# Antibody Fv replacements against a Vibrio transcriptional regulator

The target is a transcriptional regulator from Vibrio, possibly a single domain of it.

Target sequence: MNQSILFSDQVTWDDTTEMVEFHAHQSGMLIVCLVSLEKLAQLAYQKEVAKHEAVAIFDSVRFDIEEIAEALIEDESFDEQGKIIIR

Starting Fv, numbered sequentially along each chain: VH: QVQLVESGPEMRKPGESLKISCKTSGYTFTRFGIAWVRQLPGKGLQWMGIIAPHLFFERYHPSVQGHVTMSTDSSLTTAYLQWSSLKASDTGIYYCAREDRDRYGRSYLDSWGQGTLVTVSS VL: DIQLTQSPDSLAVSLGERATINCKSSQSLYSLRFQKDRLAWYQHKSGQPPKLLFFWNSTRASGVSDRFSGSGSGTDFTLTIDNLQAEDVALYYCQHNPGLKYNFGQGTKLEIK

In silico complex, binder last:
Amino acid sequence: MNQSILFSDQVTWDDTTEMVEFHAHQSGMLIVCLVSLEKLAQLAYQKEVAKHEAVAIFDSVRFDIEEIAEALIEDESFDEQGKIIIR
Amino acid sequence: QVQLVESGPEMRKPGESLKISCKTSGYTFTRFGIAWVRQLPGKGLQWMGIIAPHLFFERYHPSVQGHVTMSTDSSLTTAYLQWSSLKASDTGIYYCAREDRDRYGRSYLDSWGQGTLVTVSS
Amino acid sequence: DIQLTQSPDSLAVSLGERATINCKSSQSLYSLRFQKDRLAWYQHKSGQPPKLLFFWNSTRASGVSDRFSGSGSGTDFTLTIDNLQAEDVALYYCQHNPGLKYNFGQGTKLEIK
Repeated sequence: MNQSILFSDQVTWDDTTEMVEFHAHQSGMLIVCLVSLEKLAQLAYQKEVAKHEAVAIFDSVRFDIEEIAEALIEDESFDEQGKIIIR
Repeated sequence: QVQLVESGPEMRKPGESLKISCKTSGYTFTRFGIAWVRQLPGKGLQWMGIIAPHLFFERYHPSVQGHVTMSTDSSLTTAYLQWSSLKASDTGIYYCAREDRDRYGRSYLDSWGQGTLVTVSS
Repeated sequence: DIQLTQSPDSLAVSLGERATINCKSSQSLYSLRFQKDRLAWYQHKSGQPPKLLFFWNSTRASGVSDRFSGSGSGTDFTLTIDNLQAEDVALYYCQHNPGLKYNFGQGTKLEIK
């Protein structure tokens, strides 16, 4: 059985958590992933990332974020709501 | 010419601490991960973990989680592996290796240190 | 957690003959994200660090003899060494490399018969 992970193209800002939301799929299961502005700034080598820039910055560092998310999914490092949180 | 040079052989008793080093040169240290791979007596290669400064991320194999600590010093272009309390079962050869990966799914350990022999016995 | 099982654990092959080393994974190593079997092969000679032979299953690393080949897919992979030479005596490892993790098989010892 193939347990490979795929990521959706859709990326949105989540006002509740103040993070960027993206999605993974594994074996038919939807996995909600969130990444903080602080992490985006680190990956992009910037001092900070503004809310209105967050999705564009995500796209520029998407590969690195997806690598981290895939590792966390493989480790089953889900929070109590079944989400992957990258800070 | 990428180089990883590890610290020399170590002899310790159980319960002692130890920090071994992996000095790198010939590339931009903060752009690549460093993996640690060990070979225990009579065993094959075992991946222990990776520390990726460029991702602000580290990941340990479950069998060594909580027993060893990986760290880096970017100003010295050096990666470290350390134990607060060694066990006799830690006796083995410890390699550091640079992770070469890219956005097209290339991922492998392309450059290796020469290995550090760690001997833990009473 | 993906397990890699190599077979045989050791083998002895006459000079000039073909050596075949198998690697089987507990789950598919095919990455839909990258459309690649994310498997590598390493050679580990006594007294030296490991050396990369293949990545993406069958892509030869720089400086690796064309006597070596990697094949297979999904869960079953094979390293083949044709026209065996004395310098090929080593341990051989398959490795799943999903990124930020590097699971090795248990190794296969190759000797001259």

All structures and outcomes come from computational prediction, with nothing measured in the laboratory.

## Trial 1

The combination of VL Y30L, F34W and P98L is computed to be strongly unfavorable relative to the starting template. VL L30 gains a backbone hydrogen bond to target S4, but VL W34 and L98 only graze target F63 and E74, against which their predecessors packed. VL L32 and R33 also lose packing, suggesting a looser CDR-L1 fit.

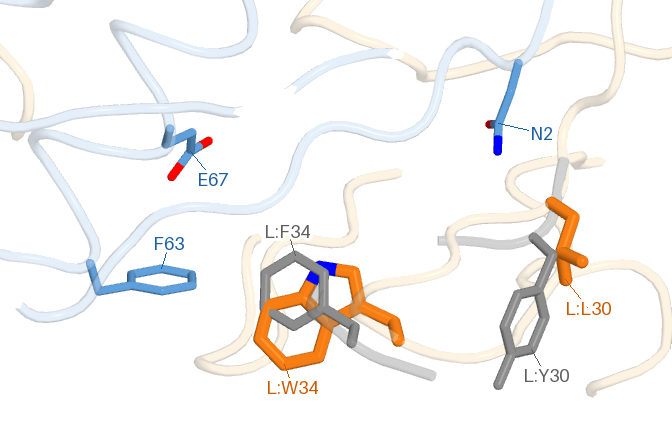
VL Y30L and F34W with target N2, F63 and E67; close-ups show old side chains in gray, new ones in orange and target residues in blue. Each close-up shows one of several predicted models, with close polar atoms joined by dashes; a bond that most other predictions lack is treated as absent in the text.

## Trial 2

VL Q27L, R33N and P98N together are computed to be strongly unfavorable. No reliable binding arrangement emerges. In the template, VL R33 of CDR-L1 packs against target F7 and forms salt bridges with target E66, E67 and E70. Short, neutral asparagine cannot reproduce these bridges, a plausible but unisolated cause.

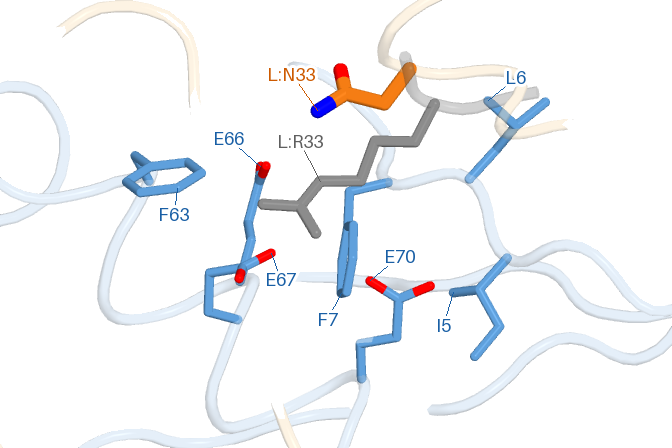
VL R33N, overlaid on the template pose, with target I5, L6, F7, F63, E66, E67 and E70.

## Trial 3

Combining VH F57V with VL Q27I and R33N is computed to be strongly unfavorable. The model again cannot place the Fv with confidence. Besides the loss of the arginine, valine offers less surface to target I68, A71 and L72 than VH F57 does, so either chain could contribute.

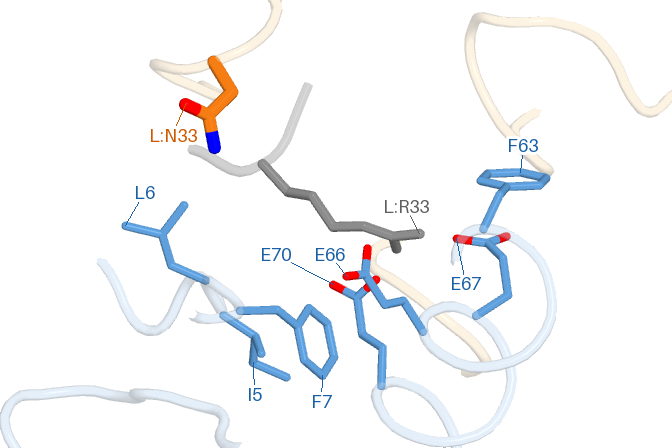
VL R33N, superposed on the template pose, beside target I5, L6, F7, F63, E66, E67 and E70.

## Trial 4

VH R31K with VL L32Q and K101S is computed to be strongly unfavorable. The docking is too uncertain to assign new contacts. Only VL L32 was well engaged beforehand, packing against target S4 and L6 and bonding to S4 through its backbone, but its role cannot be separated from the others.

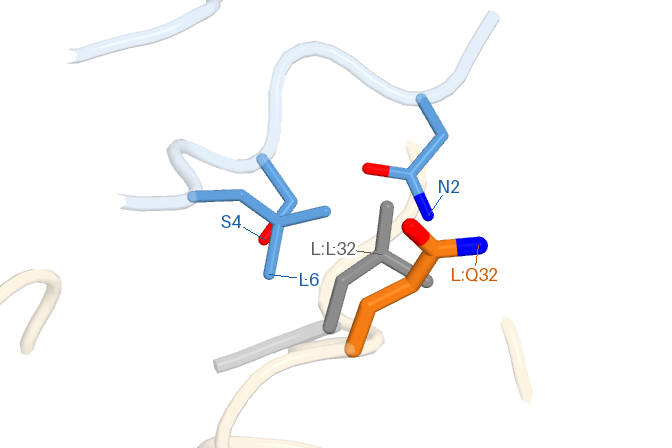
VL L32Q, overlaid on the template pose, with target N2, S4 and L6.

## Trial 5

On its own, VH F57L is computed to be strongly unfavorable. The CDR-H2 phenylalanine covered a hydrophobic helical patch of target I68, A71 and L72, whereas leucine makes no persistent contact. VL R33 also loses its salt bridge to target E67. In this template, the smaller side chain apparently fails to settle onto the patch.

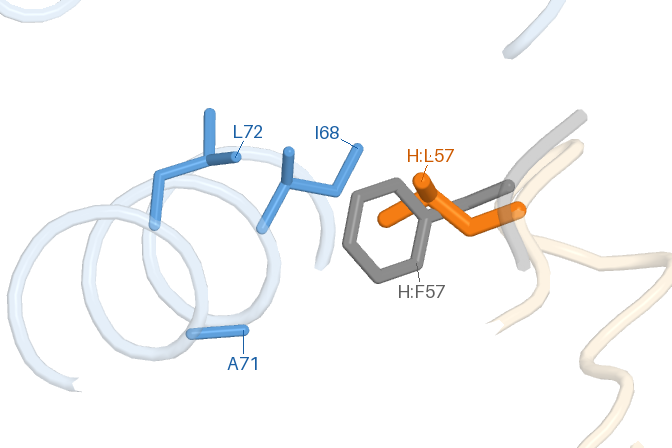
VH F57L with target I68, A71 and L72.

## Trial 6

VH P53L is computed to be favorable and enters the template. Neither residue steadily touches the target. Elsewhere, VH R31 gains packing with target Y45, and VL L32 trades target L6 for N2. Removing proline's backbone constraint may let CDR-H2 adjust, although the contacts do not establish this.

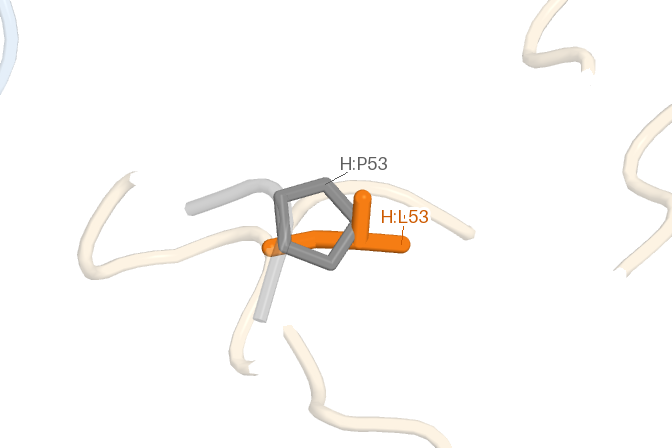
VH P53L, with no target residue near enough to draw.

## Trial 7

Together, VH H54Y, R59Q and E99R are computed to be favorable, and all are carried forward. Where VH H54 made only glancing contacts, Y54 packs against and hydrogen-bonds to target E67. VH R99 in CDR-H3 replaces a noncontacting acid and forms a salt bridge with the same glutamate, which also gains a bond from the VH D102 backbone. VH Q59 gives up the arginine's bridge to target D75 and bonds to the target A71 backbone. Better complementarity around E67 is a likely explanation, though no replacement is tested alone.

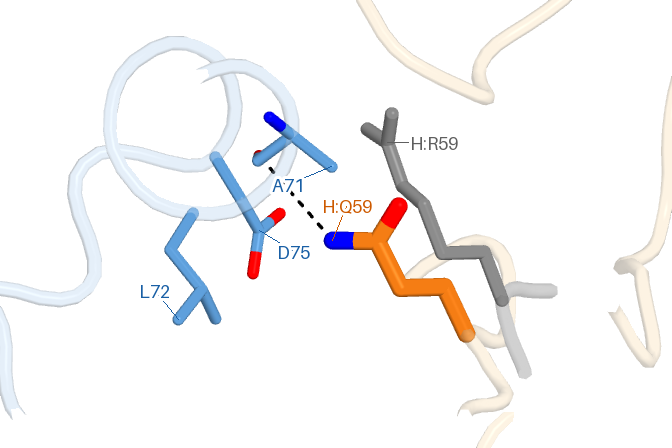
VH R59Q with target A71, L72 and D75.

## Trial 8

VH D100E with VL G99N and K101R is computed to be strongly unfavorable. VH position 100 stays out of contact. In CDR-L3, VL N99 packs against target E70, while VL R101 exchanges the lysine's packing and hydrogen bond at target E74 for a salt bridge to D75. These gains apparently do not offset the losses, which include the VH D102 bond to target E67 and VL F34 packing against target F63.

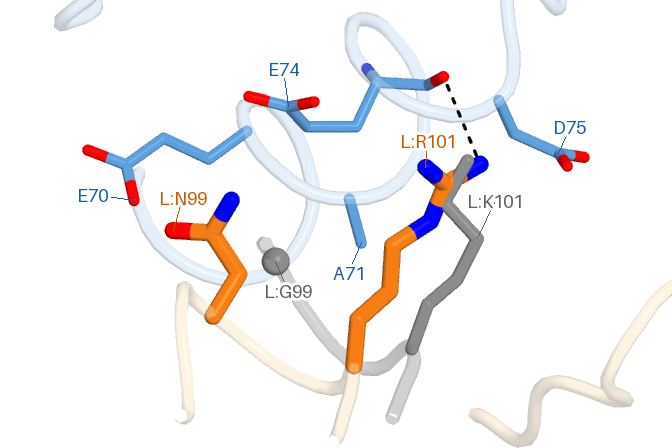
VL G99N and K101R with target E70, A71, E74 and D75.

## Trial 9

The single replacement VL L100I is computed to be strongly unfavorable. Both isomers pack against target A71, yet VH Q59 loses its bond to that residue's backbone, and VL R33 and F34 lose packing with target F7 and F63, respectively. Branching closer to the backbone may reshape CDR-L3 enough to disturb its neighbors.

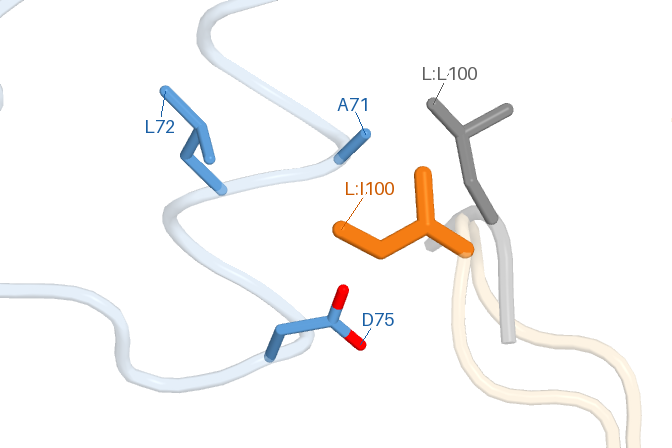
VL L100I with target A71, L72 and D75, the template laid onto the new pose.

## Trial 10

VL L32R, P98F and K101R are jointly computed to be strongly unfavorable. VL R32 keeps the contacts with target S4 but not L6, and VL F98 adds target Q3 to its E74 packing. VL R101 again moves from target E74 to D75. The hydrogen bonds from VH Q59 to target A71 and VH D102 to target E67 disappear, suggesting a cost beyond the replaced sites.

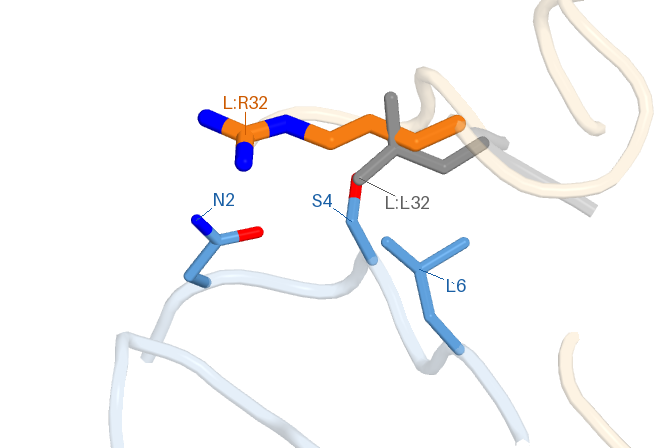
VL L32R with target N2, S4 and L6.

## Trial 11

The set VL Y30D, R33F and G99R is computed to be strongly unfavorable. No dependable complex is obtained. In the current template, VL R33 packs against target I5 and F7 and pairs with E70. Phenylalanine might supply packing but cannot supply charge; the accompanying replacements may also contribute.

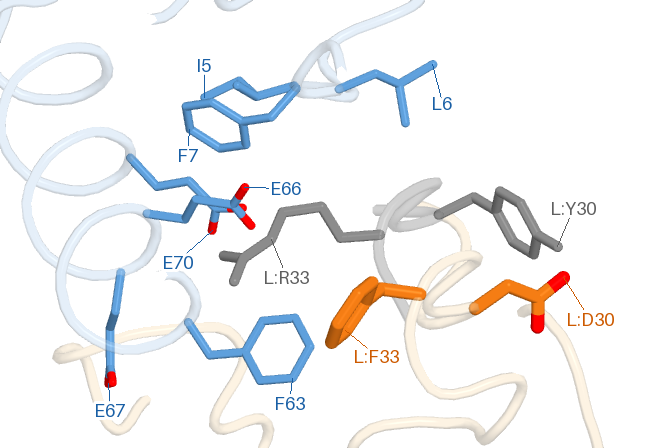
VL R33F and Y30D with target I5, L6, F7, F63, E66, E67 and E70.

## Trial 12

Introducing VH L55F, VL F34I and VL K101R is computed to be strongly unfavorable. VH F55 preserves the leucine's contacts with target K39, D64, E67 and I68, but VL I34 loses target F63 and VL R101 turns from target E74 to D75. The Fv shifts, and VH Y54 and Q59 lose their hydrogen bonds to target E67 and A71. New salt bridges from VH R101 to target D64 and E67 appear insufficient to compensate.

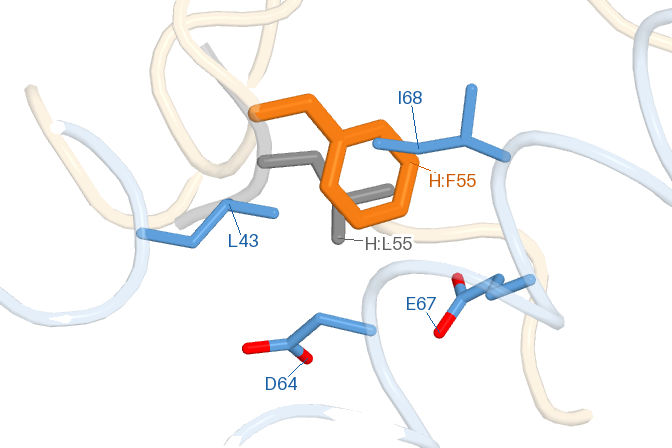
VH L55F with target L43, D64, E67 and I68.

## Trial 13

Alone, VL G99R is computed to be strongly unfavorable. The glycine only brushed the target helix, whereas arginine packs against target E67 and E70, forms a salt bridge with E70 and bonds to the E66 backbone. However, VH Q59 and D102 lose their bonds to target A71 and E67, and VH F56 leaves target Y45. A large side chain here may displace existing contacts despite its suitable charge.

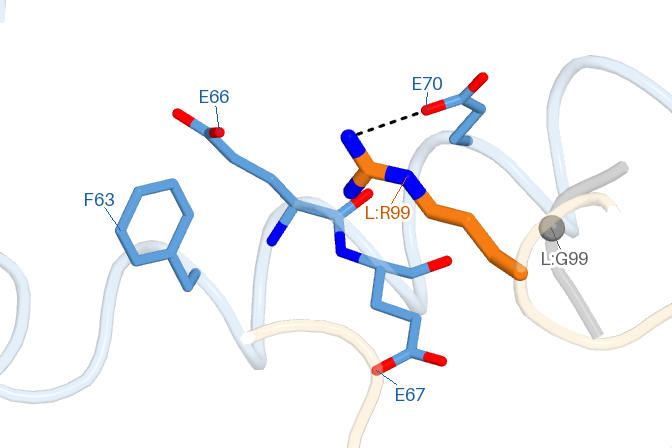
VL G99R with target F63, E66, E67 and E70, the template laid onto the new pose.

## Trial 14

VL L32H is computed to be essentially neutral, and the template keeps leucine. Histidine retains the backbone bond and packing at target S4 and adds a side-chain hydrogen bond to it, while losing target L6. The polar gain may balance the hydrophobic loss.

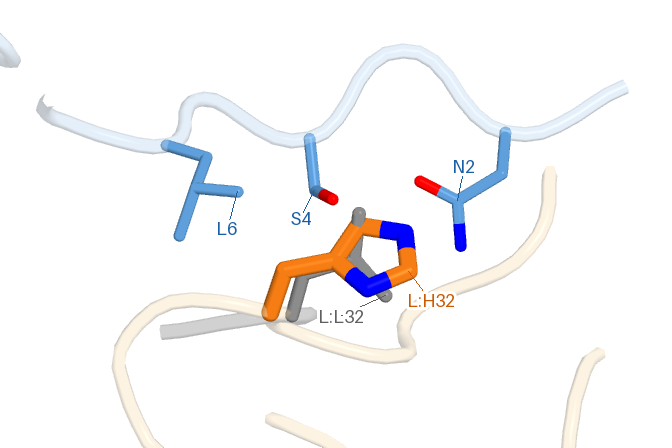
VL L32H with target N2, S4 and L6.

## Trial 15

VH L55R and F56L, combined with VL F34S, are computed to be strongly unfavorable. The resulting placement is unreliable. Previously, VH L55 packed against target D64, E67 and I68, VH F56 against target Q42, L43 and Y45, and VL F34 against target F63. Altering all these hydrophobic side chains probably removes too much close packing.

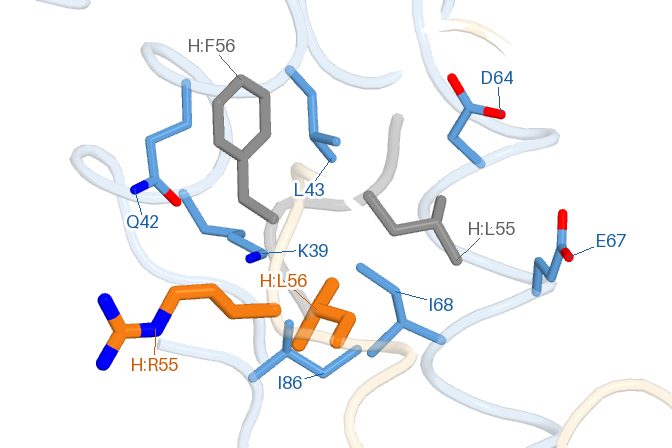
VH F56L and L55R, overlaid on the template pose, with target K39, Q42, L43, D64, E67, I68 and I86.

## Trial 16

VH F57L with VL Y30L and L39F is computed to be favorable and becomes the template. VH L57 keeps target I68 but loses L72. VL L30 bonds through its backbone to target S4, which the tyrosine only skimmed, and VL position 39 remains out of contact. VH Q59 gains packing with target D75, and VL R33 with target L6. Since VH F57L was unfavorable alone in trial 5, its effect seems to depend on the surrounding sequence; the gain cannot be assigned to one replacement.

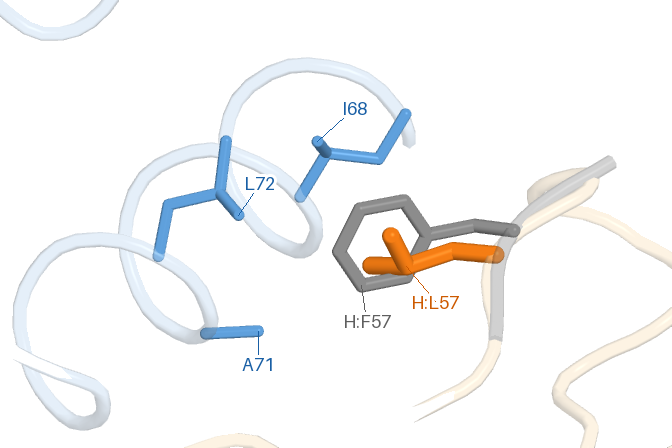
VH F57L beside target I68, A71 and L72.

## Resulting design and target preferences

The best design comes from trial 16 and carries VH P53L, H54Y, F57L, R59Q and E99R with VL Y30L and L39F. It is computed to be strongly favorable relative to the start, with a confidently modelled interface.

Final sequence: VH: QVQLVESGPEMRKPGESLKISCKTSGYTFTRFGIAWVRQLPGKGLQWMGIIALYLFLEQYHPSVQGHVTMSTDSSLTTAYLQWSSLKASDTGIYYCARRDRDRYGRSYLDSWGQGTLVTVSS VL: DIQLTQSPDSLAVSLGERATINCKSSQSLLSLRFQKDRFAWYQHKSGQPPKLLFFWNSTRASGVSDRFSGSGSGTDFTLTIDNLQAEDVALYYCQHNPGLKYNFGQGTKLEIK

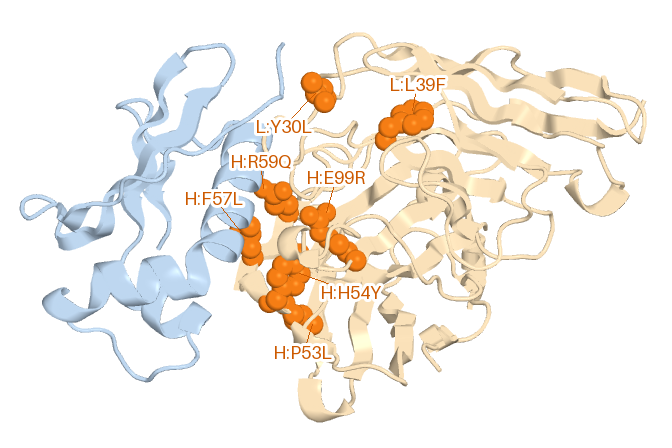
The whole final complex, with the target in pale blue, the Fv in pale orange and side chains differing from the start as orange spheres.

The predictions favor well-placed positive charges and hydrogen-bond donors along the target's acidic helix. Arginine at VH 99 and tyrosine at VH 54 engage target E67, and arginine at VL 33 pairs with target E70. Glutamine at VH 59 and lysine at VL 101 bond to the backbone of target A71 and E74, respectively.

Hydrophobic packing surrounds these polar contacts: VH L55 and L57 against target I68, VH F56 against target Q42, L43 and Y45, VL F34 against target F63, and VL L100 against target A71. Backbone bonds link VH 55 and 56 to target K39, and VL 30 and 32 to S4 in the target's N-terminal loop. Leucine or histidine suits VL 32.

The clearest replacements to avoid are VL G99R and L100I, each unfavorable alone, while VH F57L depends on context. Every variant altering VL R33, F34, P98 or K101 is also computed to be unfavorable, although always in combination. Overall, the predictions favor preserving the shape of CDR-L3 and the VH hydrogen bonds to target E67 and A71 over adding salt bridges at their expense.